User: What chemical problem does this site on 2-iminobutanoate/2-iminopropanoate deaminase pose for a nanobody?

Target: MKLIYTDQAPAAVGPYSQAVQLSNGFLYISGQLGFDPKTMVLGTDIQTQASQVLANINAILIAANYNKNNVVKTTILLKDINDFSVVNEVYETFFGLHKPARSTFAVKDLPKAGLVEIEIIAFK

Starting nanobody: QVQLVESGGGLVQAGGSLRLSCGASGTLSNIDNVGWYRQASGKQRELVASIDSDGTAGYADSVKGRFTISRDNAKNTVYLQMNSLKPEDTAVYYCKAMEIPGNRLTMYWGQGTQVTVSS

Predicted starting complex, target first:
């Protein structure tokens, strides 16, 4: 089991890792919020946060020598279900015609007043 | 700000071919995904082809085997070769590009080019 770290994504500020890679080829990426990894500032709107979430995920994939085509499952947590269409547009642009399994649902609150959080499972 | 410009649309007979081009302004250097979307009159916009920075291409089932997406990074251009065109392919075609410079994801749209396939 290998713990993944990159300074190109927000540092883990608690008892977790950015990602955990298993010897069988699975990679588990912690749910990412839309923080800028350098400034730790959260974007002001849903499109900016979703874009930064996916950029953070991409950085962690690269650090593990995976890419977005290795993603097999996504989980999208929304503060407000009405943001689904905006998040979905950014998501589609990121993945293109690669279509991981997906769950999407609204939650009561996200850490640090985030609007969107995305968790990833990858395999290769 | 980056501008995407589509070209190559037009009127073509069923069974014919067209090649669409999507060019970016000269400041865009790290394009990741590029997708071709189409929107027929009265229909929702759909993604029909995509290509990533590694050259991995994907296609919607409705166009597989007939459309080919490719990219020329030296010319900063993405192409959609459309063969065996059908009247059902009539639509405005848009390109959309994604860039992740310095771990920031930015998206850009083209303004579209009309493709009309006559029976």
């Amino acid at each position: 089991m290998k713990l993944i770290y990159t300074d190109q994504a927000p540092a883990a500020v608690g008892p977790y890792s950015q990602a955990v890679q298993l010897s069988n080829g699975f990679l588990y990426i912690s749910g990412q919020l839309g923080f800028d990894p350098k400034t730790m500032v959260l974007g002001t709107d849903i499109q900016t946060q979703a874009s930064q979430v996916l950029a953070n995920i991409n950085a962690i994939l690269i650090a593990a020598n995976y890419n977005k085509n290795n993603v097999v499952k996504t989980t999208i947590l929304l503060k407000d279900i009405n943001d689904f269409s905006v998040v979905n547009e950014v998501y589609e642009t990121f993945f293109g015609l690669h279509k991981p399994a997906r769950s999407t649902f609204a939650v009561k609150d996200l850490p640090k007043a985030g609007l969107v959080e995305i968790e990833i499972i990858a395999f290769k | 700000q980056v501008q995407l410009v589509e070209s190559g649309g037009g009127l073509v007979q069923a069974g014919g071919s067209l090649r669409l081009s999507c060019g970016a302004s000269g400041t865009l250097s790290n394009i990741d995904n590029v997708g071709w979307y189409r929107q027929a009159s009265g229909k929702q916009r759909e993604l029909v082809a995509s290509i990533d920075s590694d050259g991995t291409a994907g296609y919607a089932d409705s166009v597989k085997g007939r459309f080919t997406i490719s990219r020329d990074n030296a010319k900063n251009t993405v192409y959609l070769q459309m063969n065996s065109l059908k009247p059902e392919d009539t639509a405005v075609y848009y390109c959309k590009a994604m860039e992740i410079p310095g771990n920031r994801l930015t998206m850009y749209w083209g303004q579209g080019t009309q493709v009309t396939v006559s029976s």

Model: Its helices and loops mix charged, polar and hydrophobic groups, so a binder must cover greasy surface while finding partners for polar atoms it takes away from water. Every structure and effect here is computed, not measured. Numbering runs sequentially along each chain, and edits always name binder residues.

User: In CDR3, N103 hydrogen-bonds to target N56 and the Q8 backbone, rests on target A55, and bonds through its own backbone to target Q52. How would N103G change the interaction?

Model: It is predicted to weaken it. Only the bond to Q52 survives, and binder I100 leaves target N58. Glycine probably loosens the loop as well as removing contacts.

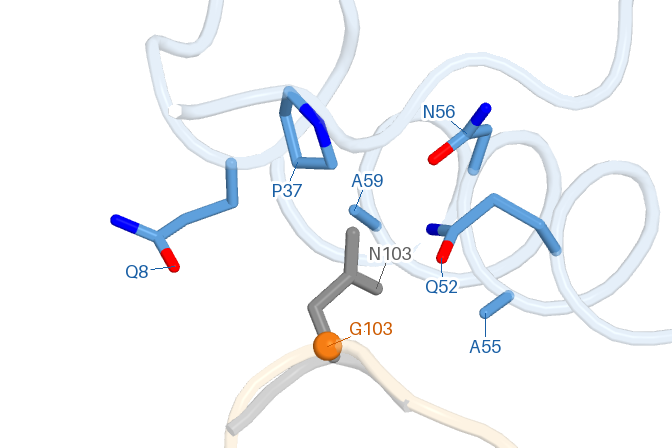
N103G near target Q8, Q52, A55 and N56, with the old side chain gray, the new one orange and target residues blue. Throughout, dashed lines are the polar contacts of just the one model drawn; some don't hold up in repeat predictions, and the text doesn't count them.

User: N33 in CDR1 lies against target K68 and hydrogen-bonds to the backbone of target T93 and F94. Does N33V hurt or help?

Model: It hurts predicted binding badly. Valine only grazes those residues, and its inability to make side-chain hydrogen bonds is the likely cause.

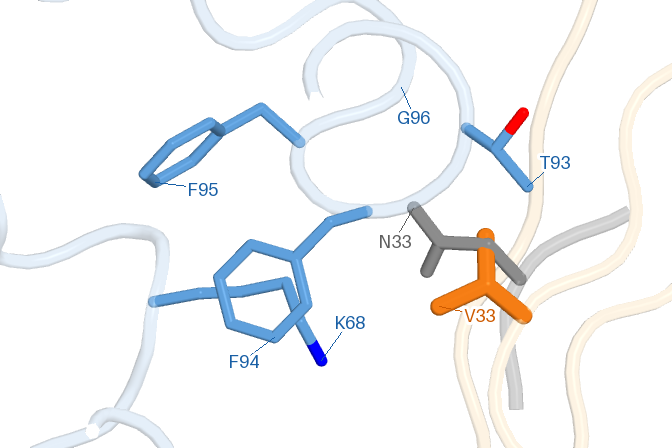
N33V beside target K68, T93 and F94.

User: Next door, D32 forms a salt bridge with target K68. Is D32T neutral?

Model: No, it is predicted to be detrimental. Threonine finds no lasting contact, so the charge pair seems to be lost without compensation.

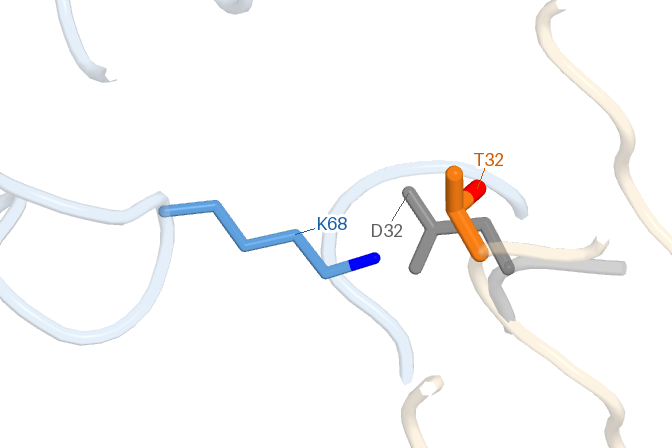
D32T beside target K68.

User: L105 in CDR3 sits against target S51. True or false: L105I costs some binding.

Model: True, in the model. Isoleucine reaches target S51, L54 and A55, but binder I100 loses target N58. Branching near the backbone may shift the loop, though the contacts don't settle it.

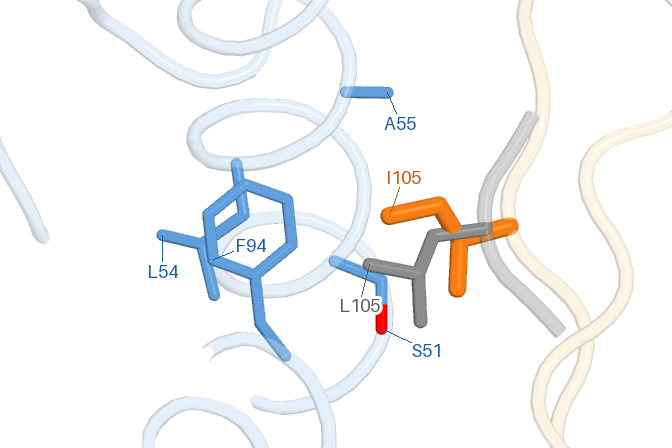
L105I near target S51, L54 and A55.

User: S50 in CDR2 nestles against target G96 and L97, hydrogen-bonding to the L97 backbone. What would S50T do?

Model: It would sharply weaken predicted binding, and no reliable complex emerges. Threonine keeps the hydroxyl, so its extra methyl may not fit this close to the target loop.

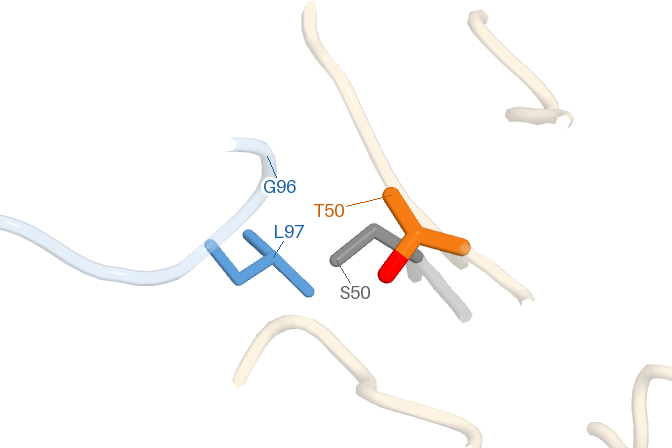
S50T beside target G96 and L97.

User: R104 in CDR3 forms a salt bridge with target D36. Does R104T help or hurt?

Model: It is expected to hurt. Threonine merely brushes target Q52, although binder N103 gains target P37. A short, uncharged side chain probably cannot serve the aspartate.

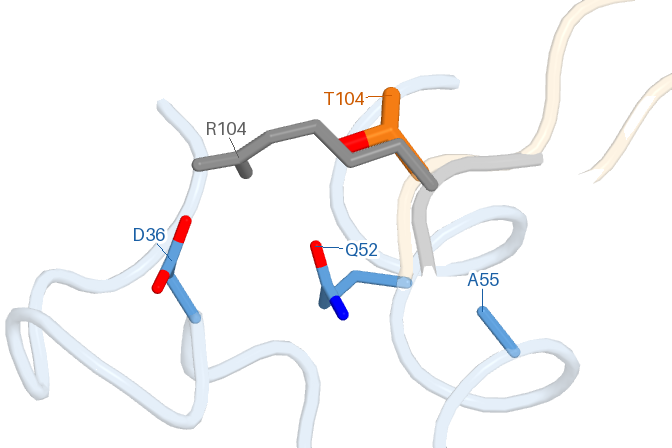
R104T near target D36 and Q52.

User: Back to N103 and its contacts with target Q8, Q52, A55 and N56. Is N103M neutral?

Model: No, the predicted loss is large. Methionine keeps the backbone bond to Q52 and lies against target Q8, P37 and K38, but the side-chain hydrogen bonds go. Binder Y37 and S50 also lose packing on target E92 and G96, suggesting that the whole nanobody shifts.

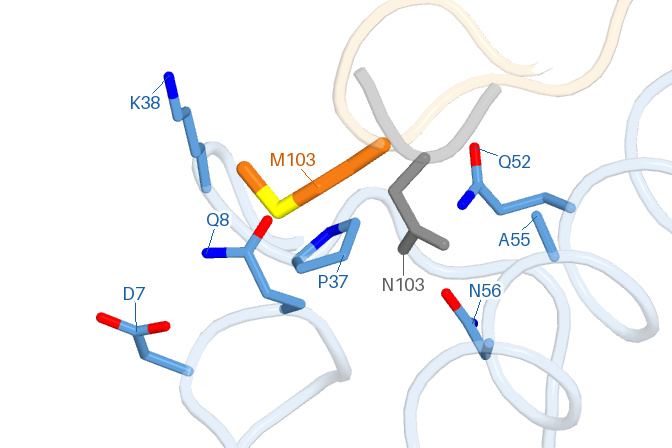
N103M among target Q8, P37, K38, Q52 and N56.

User: I100 in CDR3 rests on target N58. True or false: I100R sacrifices binding.

Model: True, as modelled. Arginine finds no stable partner. Binder N33 and M107 gain contacts, but binder S50, D52 and N103 lose some, so the long, charged side chain may disturb the fit. The starting sequence remains the working design.

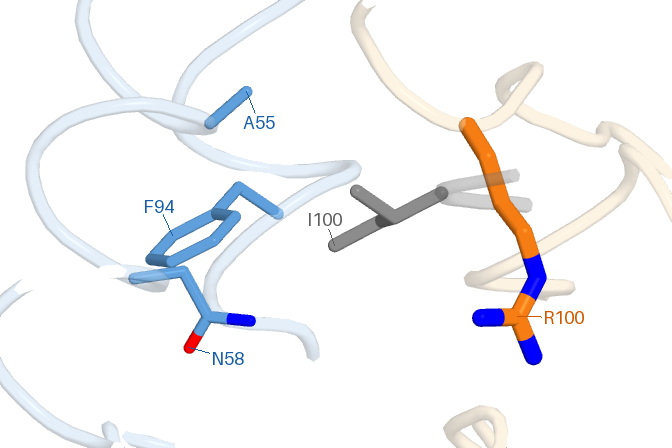
I100R near target A55, N58 and F94.

User: How would N33D affect things, given N33's contact with target K68 and its bonds to the target T93 and F94 backbone?

Model: Predicted binding falls steeply, with no trustworthy binding mode. Aspartate has asparagine's shape but, like valine, cannot donate a side-chain hydrogen bond. It probably sets a negative charge against backbone carbonyls.

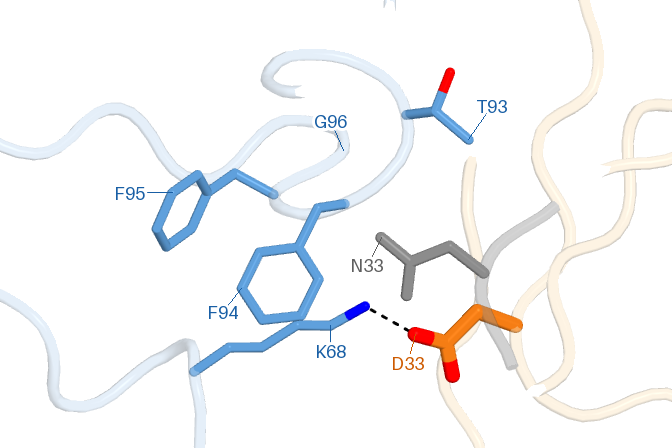
N33D beside target K68, T93 and F94.

User: D54 in CDR2 only grazes target N67. Does D54E hurt or help?

Model: It helps in the prediction and enters the working design. Glutamate also only grazes N67, so the contacts don't explain the gain.

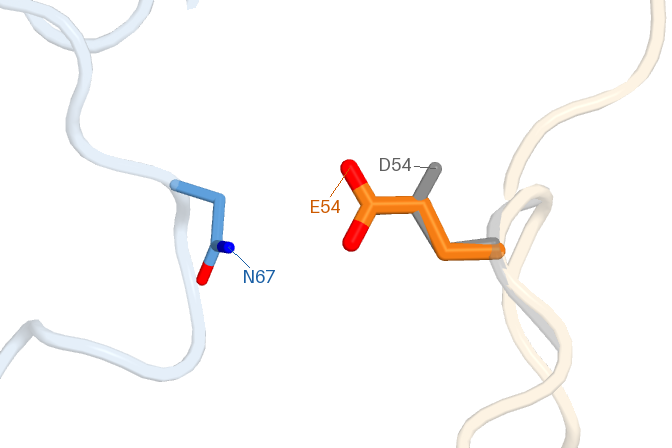
D54E near target N67.

User: In this working design, R104 just brushes target Q52, without its earlier salt bridge. Is R104K neutral?

Model: No, it is predicted to be beneficial, and this round's edit is kept too. Lysine pairs with target D36 and hydrogen-bonds to target Q52. Unlike threonine it retains the charge, and its compact tip may fit these partners better than arginine's.

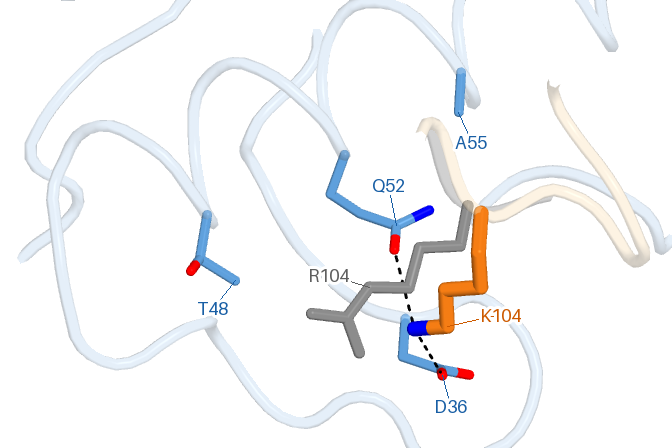
R104K near target D36 and Q52.

User: D32 pairs with target K68, while S53 in CDR2 and P101 in CDR3 have no lasting contacts. True or false: D32L+S53D+P101L costs binding.

Model: False; predicted binding improves, and all three join the working design. L32 lies against target F94 and bonds through its backbone to K68. Binder D53 and D52 now both pair with K68, while L101 has no steady partner.

Elsewhere, binder T56 gains a hydrogen bond to target N69 and L105 gains target L54, while N33 loses its bond to F94 and I100 its packing on N58. Moving the charge pairing to CDR2 may free position 32 for hydrophobic contact, but no single edit can be credited.

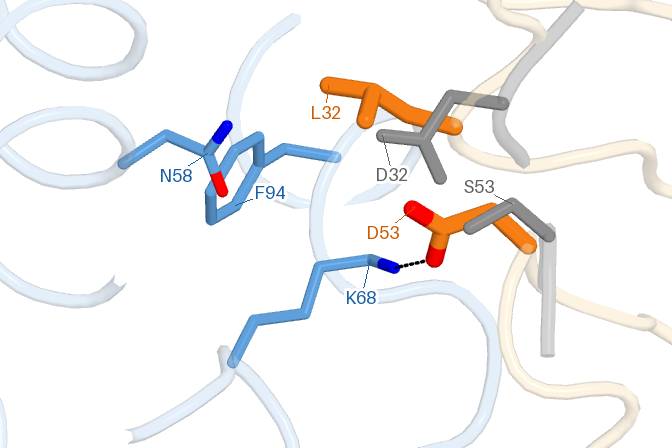
D32L+S53D near target K68 and F94.

User: I100 now scarcely reaches target N58. How would I100L change the interaction?

Model: It likely wouldn't, according to the prediction, and it is not kept. Leucine stays equally peripheral, though binder N103 gains a hydrogen bond to target D36. A similar hydrophobic side chain seems tolerated where arginine is not.

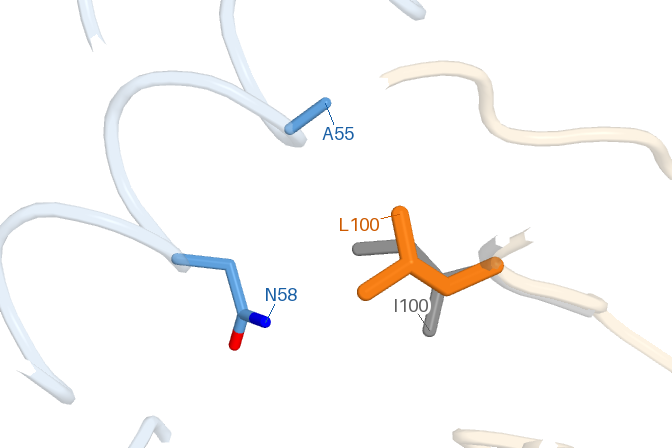
I100L near target A55 and N58.

User: L32 contacts target K68 and F94. K96 in CDR3 pairs with target E89 and both hydrogen-bonds to and rests on target T93. L105 covers target S51, L54 and A55. Does L32R+K96R+L105M hurt or help?

Model: It hurts greatly in the model. R32 has no stable contact, R96 keeps the salt bridge but loses the T93 hydrogen bond, and M105 trades L54 and A55 for target T93 and F94. Binder S50, D53 and T56 lose contacts too. Repulsion between R32 and target K68 is plausible, but the edits cannot be separated.

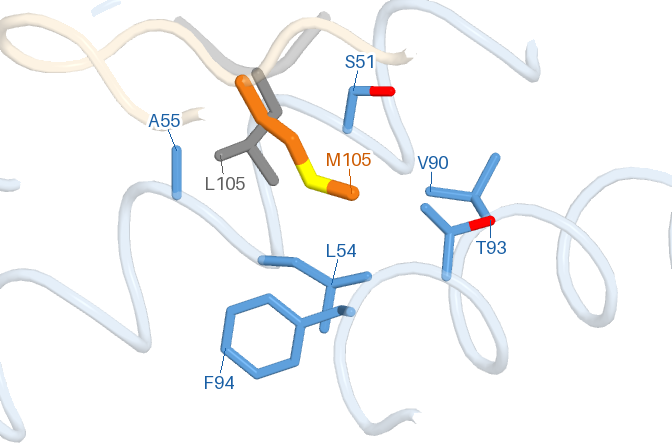
L105M near target S51, L54, A55, T93 and F94.

User: In CDR2, D52 pairs with target K68 and hydrogen-bonds to target N69, while G58 skims target L97. L105 still covers target S51, L54 and A55. Is D52A+G58S+L105V neutral?

Model: No, it is predicted to be severely detrimental, leaving no dependable complex. Alanine removes a carboxylate, serine adds bulk and valine shortens a packing side chain. Any of these could contribute.

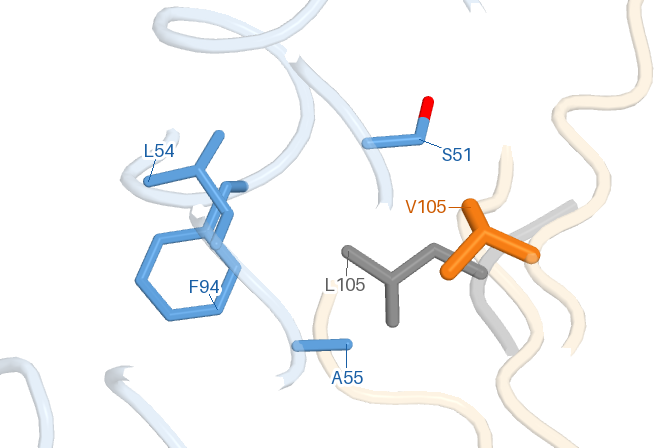
L105V, with the variant laid onto the earlier design's pose, near target S51, L54 and A55.

User: N103 now rests on target P37 and bonds through its backbone to target Q52. True or false: N103L loses binding.

Model: False; predicted binding is retained, though without a gain the edit is left out. Leucine keeps both contacts and adds target Q8. Asparagine's original side-chain bonds are already absent here, which may explain why this costs less than glycine or methionine does in the starting design.

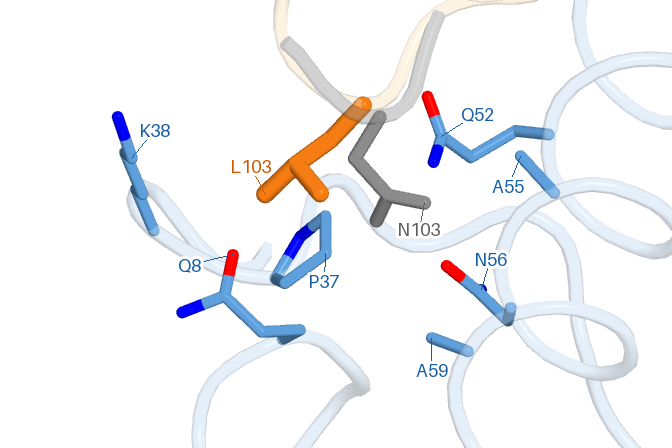
N103L near target Q8, P37 and Q52.

User: Which design comes out best overall?

Model: The one carrying D32L+S53D+D54E+P101L+R104K, with a confidently modelled interface and far better predicted binding than the start.

Final nanobody: QVQLVESGGGLVQAGGSLRLSCGASGTLSNILNVGWYRQASGKQRELVASIDDEGTAGYADSVKGRFTISRDNAKNTVYLQMNSLKPEDTAVYYCKAMEILGNKLTMYWGQGTQVTVSS

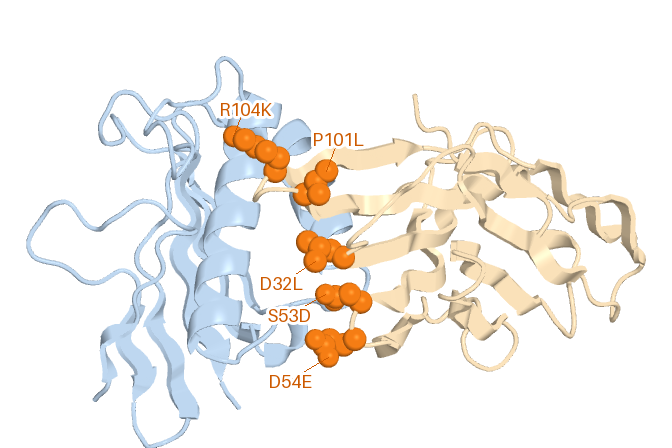
The whole final complex, with the target pale blue, the binder pale orange and side chains that differ from the start as orange spheres.

User: What does this target want from a binder?

Model: The predictions favor small polar side chains against the target backbone: a hydrogen-bond donor, N33, at target T93, and S50 at target L97. They favor complementary charges, with binder D52 and D53 around target K68, K96 at target E89, and K104 at target D36. Binder Y37 and T56 add hydrogen bonds to target E92 and N69.

Hydrophobic side chains complete the modelled interface: binder L32 and M98 on target F94, M107 on target V90 and T93, framework L47 on target G96 and L97, and L105 on target S51, L54 and A55. Several of these assignments rest on contacts alone or on combined edits. Glutamate is favored at binder position 54, for unclear reasons.

The predictions argue against valine or aspartate at binder position 33, threonine at 50 or 104, arginine at 100 and isoleucine at 105. They also discourage leaving target K68 without an acidic partner, or replacing binder N103 while its side chain is making hydrogen bonds.